# Fitting a minibinder to a site-specific integrase

A surface that mixes oily side chains with lysines, arginines and histidines poses a chemical problem. A binder has to cover the nonpolar parts while leaving the polar groups beside them with either a partner or access to water. The target here, a site-specific integrase from Streptococcaceae (possibly a single domain of it), presents such a surface to a helical minibinder of 64 residues.

Target sequence: MCKDNIQYHSYFTIYLAAVTGLRFGELLGLRIEDIDKKGQMLHLKQAFDYTFTMDFIPLKSKSSERSVPIDQHTLKLIQAYLKNQKGPNKDNRLIPNISNAAVNKTIKKIVGRPVTIHSLRHTYASFLIAQGVDLISVSQILGHENLNITLKIYAHQLDKLKEKNNDKIRNIFDNFGRISDE

Starting binder: MESEEVRYFRVISYAIDELDLQERKDNGEVSLEEIDEMMDALLEGVDNGTADEVFEEIREKLNQ

Modelled complex:
Amino acid sequence: MCKDNIQYHSYFTIYLAAVTGLRFGELLGLRIEDIDKKGQMLHLKQAFDYTFTMDFIPLKSKSSERSVPIDQHTLKLIQAYLKNQKGPNKDNRLIPNISNAAVNKTIKKIVGRPVTIHSLRHTYASFLIAQGVDLISVSQILGHENLNITLKIYAHQLDKLKEKNNDKIRNIFDNFGRISDE
Amino acid sequence: MESEEVRYFRVISYAIDELDLQERKDNGEVSLEEIDEMMDALLEGVDNGTADEVFEEIREKLNQ
């Protein structure tokens, strides 16, 4: 007998969010067939509306349809989780019958402060960056490819560098004039 | 210590997700140019320490 079925499902969901960076609706939209064991990938093809319709919703753009790599340890945990599932699963979902509220209650207990499962996505992104994954790849994994975030950041930094260099050039020739007067 | 580039990325990606900007673009509610302007404002907000205020201003405009 599982010790606490709600707690077990919540921990699995939190773990999967932490190692994939997926939104909660994307996690709930995963089907068992979306798990690519040979490729070590999760293939995101749909989301699940957990607030209103309680049904699948399409991913709205091609950039939202994406594949996220997973490690062998995560694959073993997914397989163990599936073996412990009981009862019918008409939609073949990986994580049926879990609420956003239940998961967020569990993550607050673990962390000891008011964070949500949504926050793990940004922690995942920060961790990948710290490990040397480039921002373009992180943006693609998060499904932000169409918004050109990385280019926008680069352009912003370049503008700041240009202004610093302009100031340096101004100061060089200002100092040259002062040396000539002295 | 977290780099400036990572701080920019975290603020922008947080705003995109929390305000559903990808979805709003896909349904025609906002244009890519409007999102670009929002990102400019957020990046400036990071530099000035006002990113939270900028985020709330954007959220209020989108909810009108």

All structures and binding effects described here are computed predictions, and nothing has been measured. Each round tests a substitution in the parent, meaning the best design so far, and the substitution is carried forward only if it outperforms that parent.

## Round 1: E4A

Replacing E4 in the binder's first helix with alanine gives a design that greatly underperforms the parent in silico. The glutamate forms a salt bridge with target K160, which alanine's methyl group cannot do. Losing that attraction may contribute, but the variant has no reliably predicted placement on the target, so its contacts are unknown.

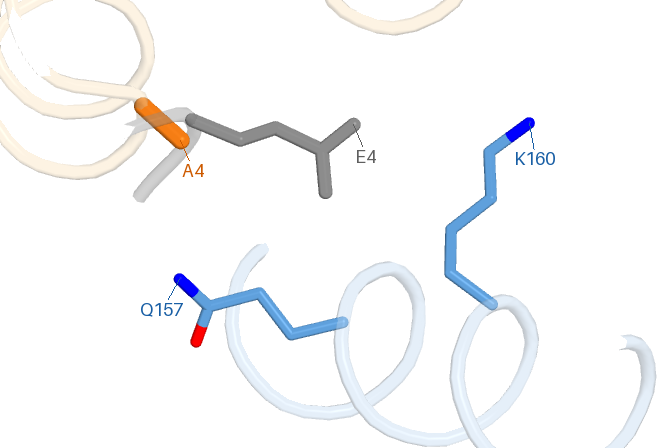
E4A beside target Q157 and K160, with the old side chain in gray, the new one in orange and target residues in blue. Here and below, any dashes link polar atoms that lie close in one sampled model; the discussion ignores those that don't recur across predictions.

## Round 2: I12N

I12N, also in the first helix, underperforms by a wide margin in silico. Isoleucine rests against target I149, hydrocarbon against hydrocarbon, while the asparagine variant yields no trustworthy complex. A polar amide probably gains too little from this neighbor to pay for shedding its water.

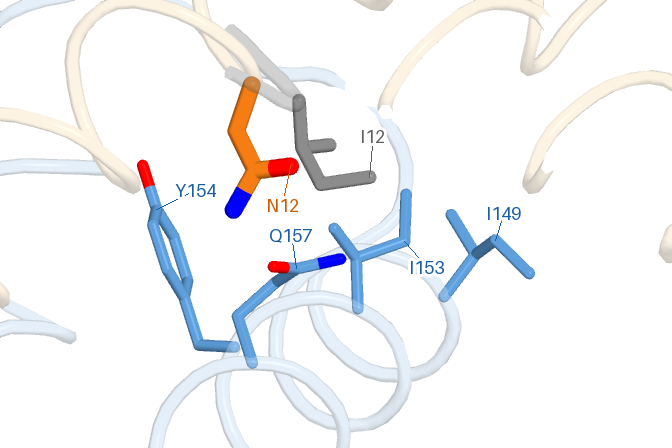
I12N with target I149, I153, Y154 and Q157.

## Round 3: S13P

With proline in place of S13, the binder heavily underperforms in silico. Either residue only grazes target H122, L142 and H144, but the surroundings shift. Binder D17 and Q22 gain hydrogen bonds, while F9 loses contact with target S139, I12 with target I149, and L43 with target I153. Proline cannot donate a backbone hydrogen bond, so it may distort the first helix and loosen the fit.

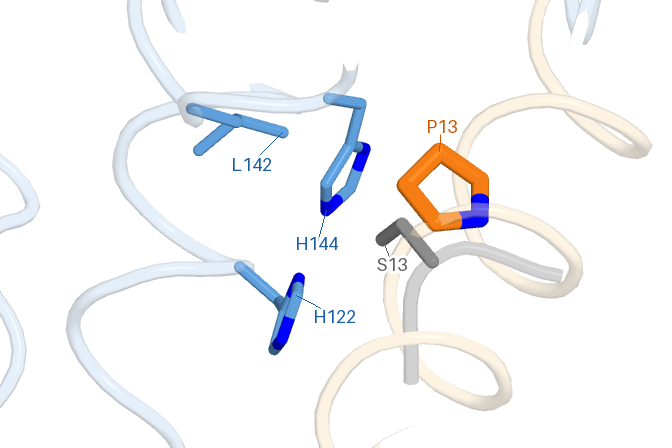
S13P near target H122, L142 and H144.

## Round 4: M39L

In the third helix, M39L underperforms the parent in silico. Leucine touches target K152, as methionine does. Elsewhere, binder I12 gains contact with target I153, but binder L43 loses it and binder L32 parts from target L147. The shorter, branched side chain may change how this helix settles.

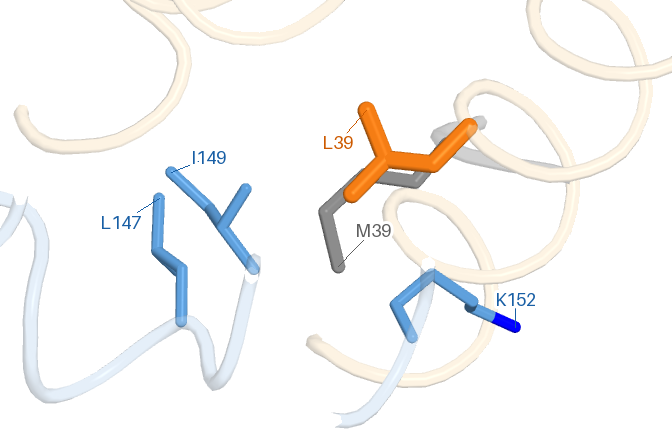
M39L alongside target L147, I149 and K152.

## Round 5: E23S

The second-helix substitution E23S underperforms severely in silico. E23 only brushes target K60, yet the serine variant cannot be placed with confidence. Long-range attraction or helix stability could matter, but the direct contacts do not explain so large an effect.

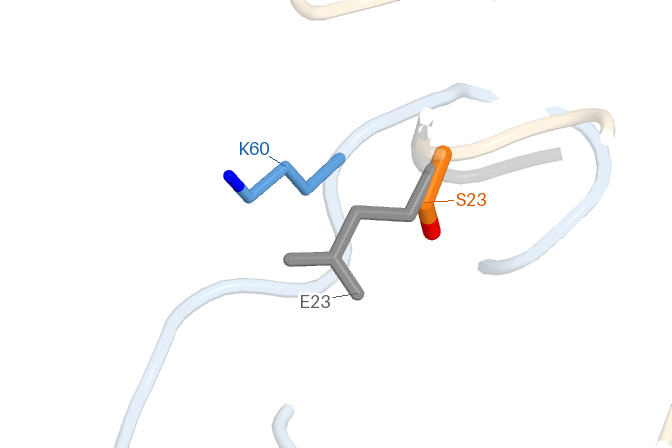
E23S laid onto the parent's pose, near target K60.

## Round 6: E18Y

Tyrosine in place of E18 makes the design greatly underperform in silico. This first-helix glutamate hydrogen-bonds to target H118, and no dependable complex emerges for the variant. Tyrosine can form hydrogen bonds too, but its bulky, neutral ring is probably a poor stand-in for a carboxylate.

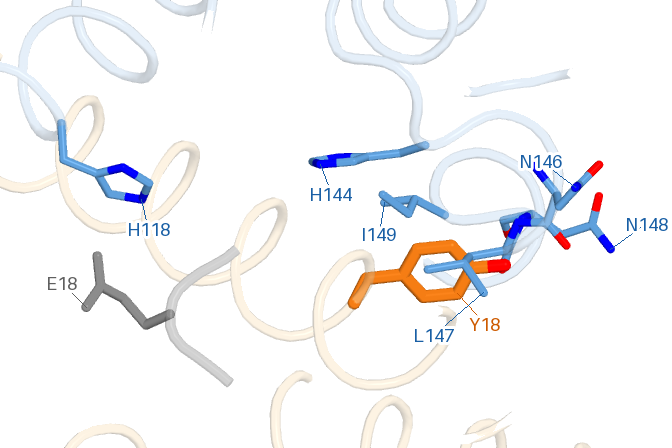
E18Y laid onto the parent's pose, with target residues including H118, H144 and N146.

## Round 7: E4D

E4D performs about level with the parent in silico and is not kept. The shorter aspartate loses the salt bridge to target K160 and finds no lasting partner, while binder E5 picks up contact with target I129. That bridge therefore looks dispensable. Set beside E4A, the result suggests that negative charge here matters more than the exact pairing.

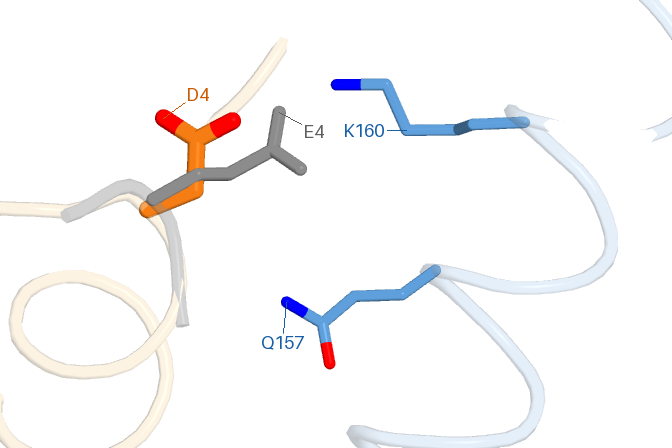
E4D beside target Q157 and K160.

## Round 8: L43M

L43M, in the third helix, outperforms the parent in silico and is carried forward. Methionine lies against target K152, I153 and H156, just as leucine does. Nearby, binder E5 gains contact with target I153 and binder Y8 loses it with target Q157, while farther off binder D17 settles against target R121. Since position 43 keeps its partners, the benefit may come from a flexible, unbranched chain fitting them more comfortably.

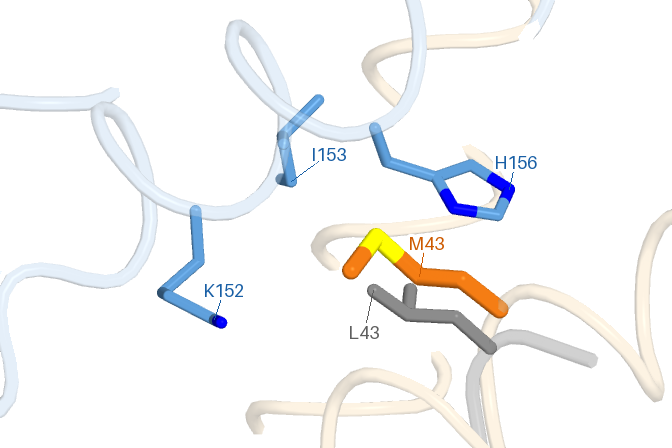
L43M with target K152, I153 and H156.

## Round 9: Q22G

Against the new parent, Q22G underperforms sharply in silico. Glutamine in the second helix hydrogen-bonds to target N146, whereas the glycine variant's placement is uncertain. Glycine both removes the side chain and tends to weaken helices, and either effect could be responsible.

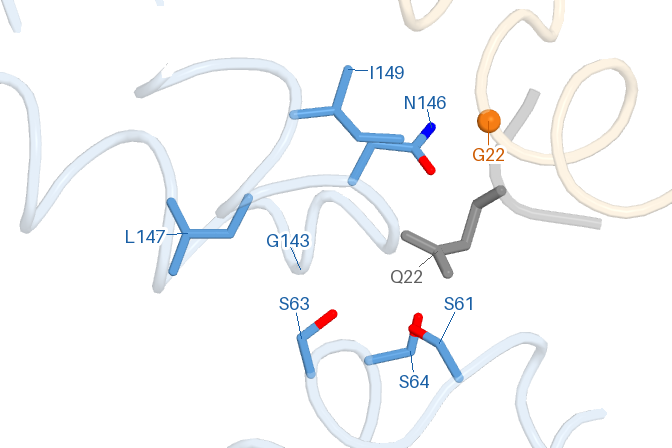
Q22G with surrounding target residues, including S61, N146 and L147.

## Round 10: D40Y

Swapping D40 for tyrosine produces a design that outperforms the parent in silico, so D40Y joins L43M. Aspartate forms a salt bridge from the third helix to target K152, while tyrosine lies against both K152 and target H156. The lysine still has a charged partner, because binder D36, a turn away, now bridges to it. The likely advantage is broader surface contact with charge pairing preserved.

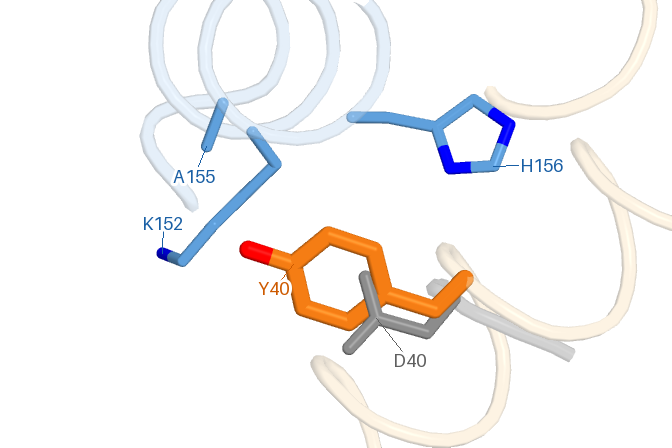
D40Y beside target K152, A155 and H156.

## Round 11: M39R

M39R underperforms the updated parent by a large margin in silico. Methionine now touches target I149 as well as K152, and the arginine variant gives no reliable complex. A positive charge between a hydrocarbon side chain and a lysine plausibly suits neither.

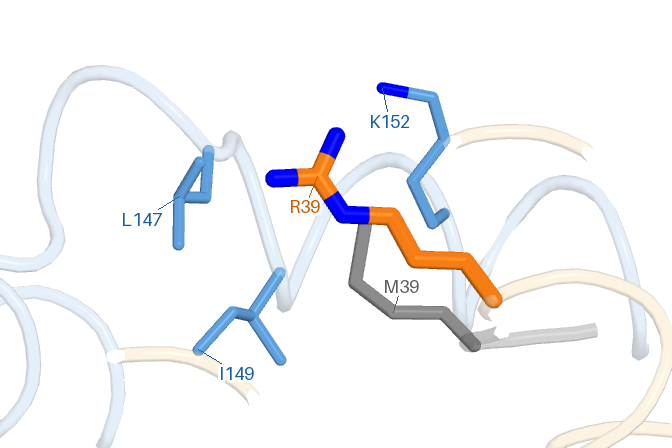
M39R laid onto the parent's pose, with target L147, I149 and K152.

## Round 12: M43I

Isoleucine at position 43 underperforms methionine in silico. It keeps contact with target I153 and H156 but no longer reaches K152. Binder Y40 also loses contact with target H156, D47 its close packing with target K160, and N27 its hydrogen bond to target K60. Being nonpolar seems insufficient here, with reach and branching also likely to count.

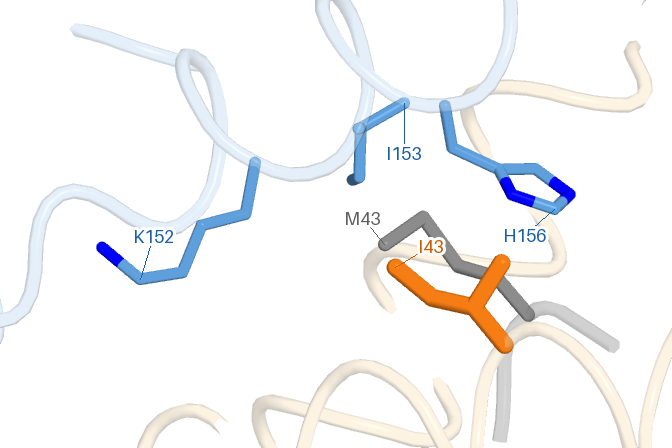
M43I with target K152, I153 and H156.

## Round 13: F9W

F9W, in the first helix, roughly matches the parent in silico, so phenylalanine stays. F9 sits among target I129, L135, V138, S139, I149 and I153. Tryptophan retains the nonpolar partners, adds target A125 and L142, and hydrogen-bonds to S139. The pocket appears to accept a larger ring, but the added contacts bring no clear predicted benefit.

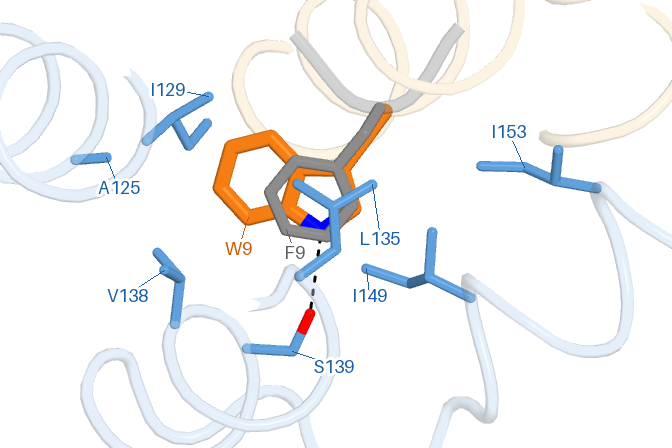
F9W among target residues including A125, I129, L135, V138 and S139.

## Round 14: I35T

The I35T variant strongly underperforms in silico. Isoleucine in the third helix meets target L147, and with threonine the predicted arrangement becomes unreliable. Both side chains branch near the backbone, which points to threonine's smaller size or polar hydroxyl as the cause.

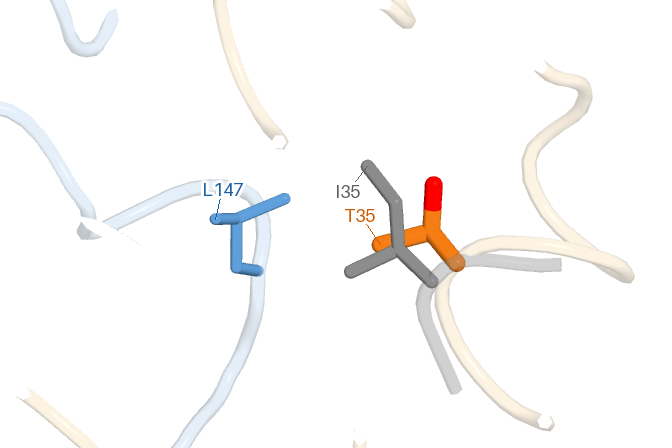
I35T laid onto the parent's pose, next to target L147.

## Round 15: M43G

Cutting M43 back to glycine leaves a design that drastically underperforms in silico. No side chain remains to cover target K152, I153 and H156, and no convincing complex is predicted. Lost packing and a floppier third helix are both plausible reasons.

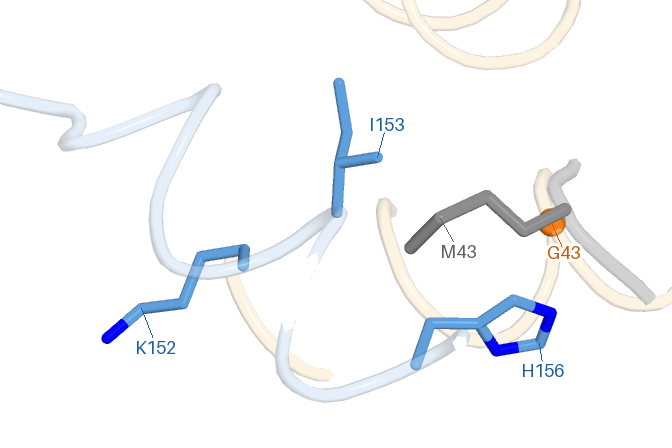
M43G near target K152, I153 and H156.

## Round 16: M43N

M43N greatly underperforms the parent in silico. Where methionine nestles against target K152, I153 and H156, the asparagine variant has no dependable placement. Together with the leucine, isoleucine and glycine results, this suggests that the position needs both length and nonpolar character.

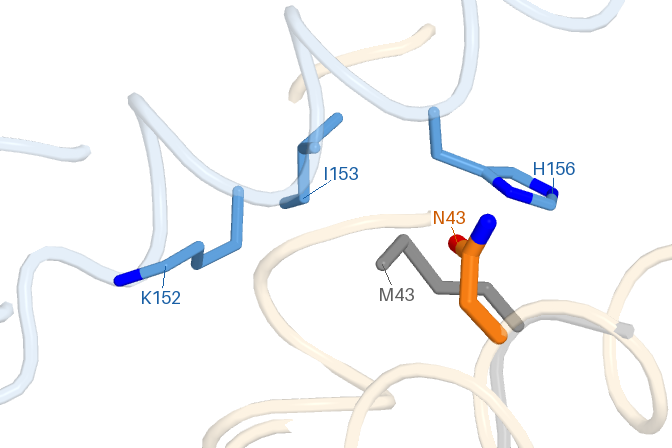
M43N laid onto the parent's pose, with target K152, I153 and H156.

## Round 17: E18G

With glycine replacing E18, the binder underperforms by a wide margin in silico. In this parent the glutamate hydrogen-bonds to target H122, while the variant's position on the target is unresolved. Since both a large ring and no side chain fare poorly, the carboxylate itself probably matters, though glycine may also weaken the helix.

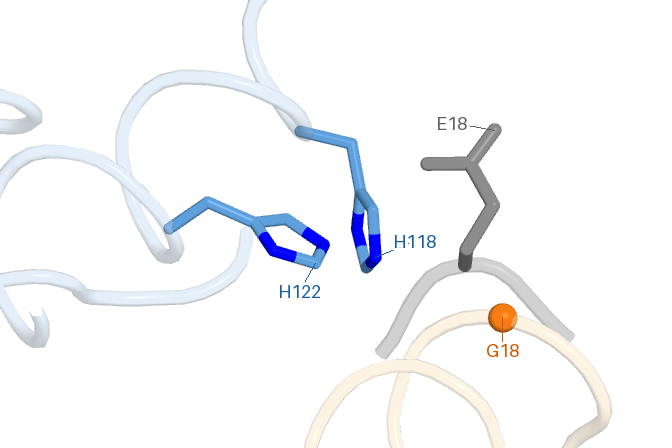
E18G beside target H118 and H122.

## The final design

The best design carries L43M and D40Y. It far outperforms the starting binder in silico, and its interface is predicted with confidence.

Final binder: MESEEVRYFRVISYAIDELDLQERKDNGEVSLEEIDEMMYALMEGVDNGTADEVFEEIREKLNQ

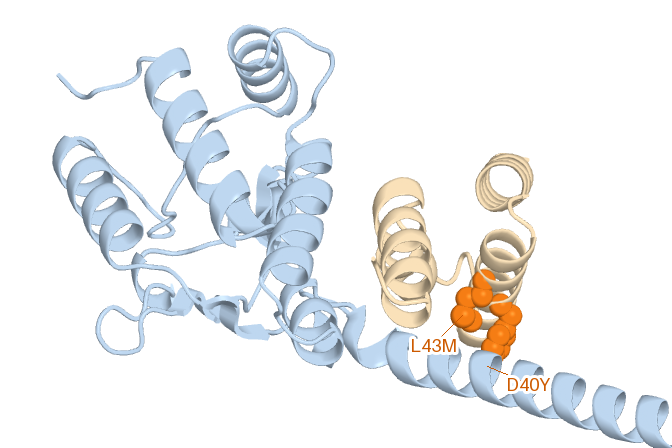
The final complex, with the target in pale blue, the binder in pale orange and the substituted side chains Y40 and M43 as orange spheres.

## What this target wants from a binder

The predictions favor a nonpolar core. An aromatic ring at binder position 9, either phenylalanine or tryptophan, occupies the pocket around target I129, L135 and V138. Binder I12 and I35 cover target I149 and L147, joined by I16, which is not varied here.

Along the third helix, they favor methionine at 39 and 43, where even similar branched side chains do less well. Tyrosine is preferred to aspartate at 40, against target K152 and H156, with binder D36 available to pair with the lysine.

Around that core, the predictions favor keeping an acidic residue at binder position 4, glutamate at 18 and 23, and glutamine at 22. Binder D17 pairs with target R23 and R121, and binder D47 with target K160, although neither is tested by substitution. For predicted binding, the changes to avoid are polar or charged side chains at 12, 35, 39 and 43, removal of the tested acids at 4, 18 and 23, and proline or glycine within the contacting helices.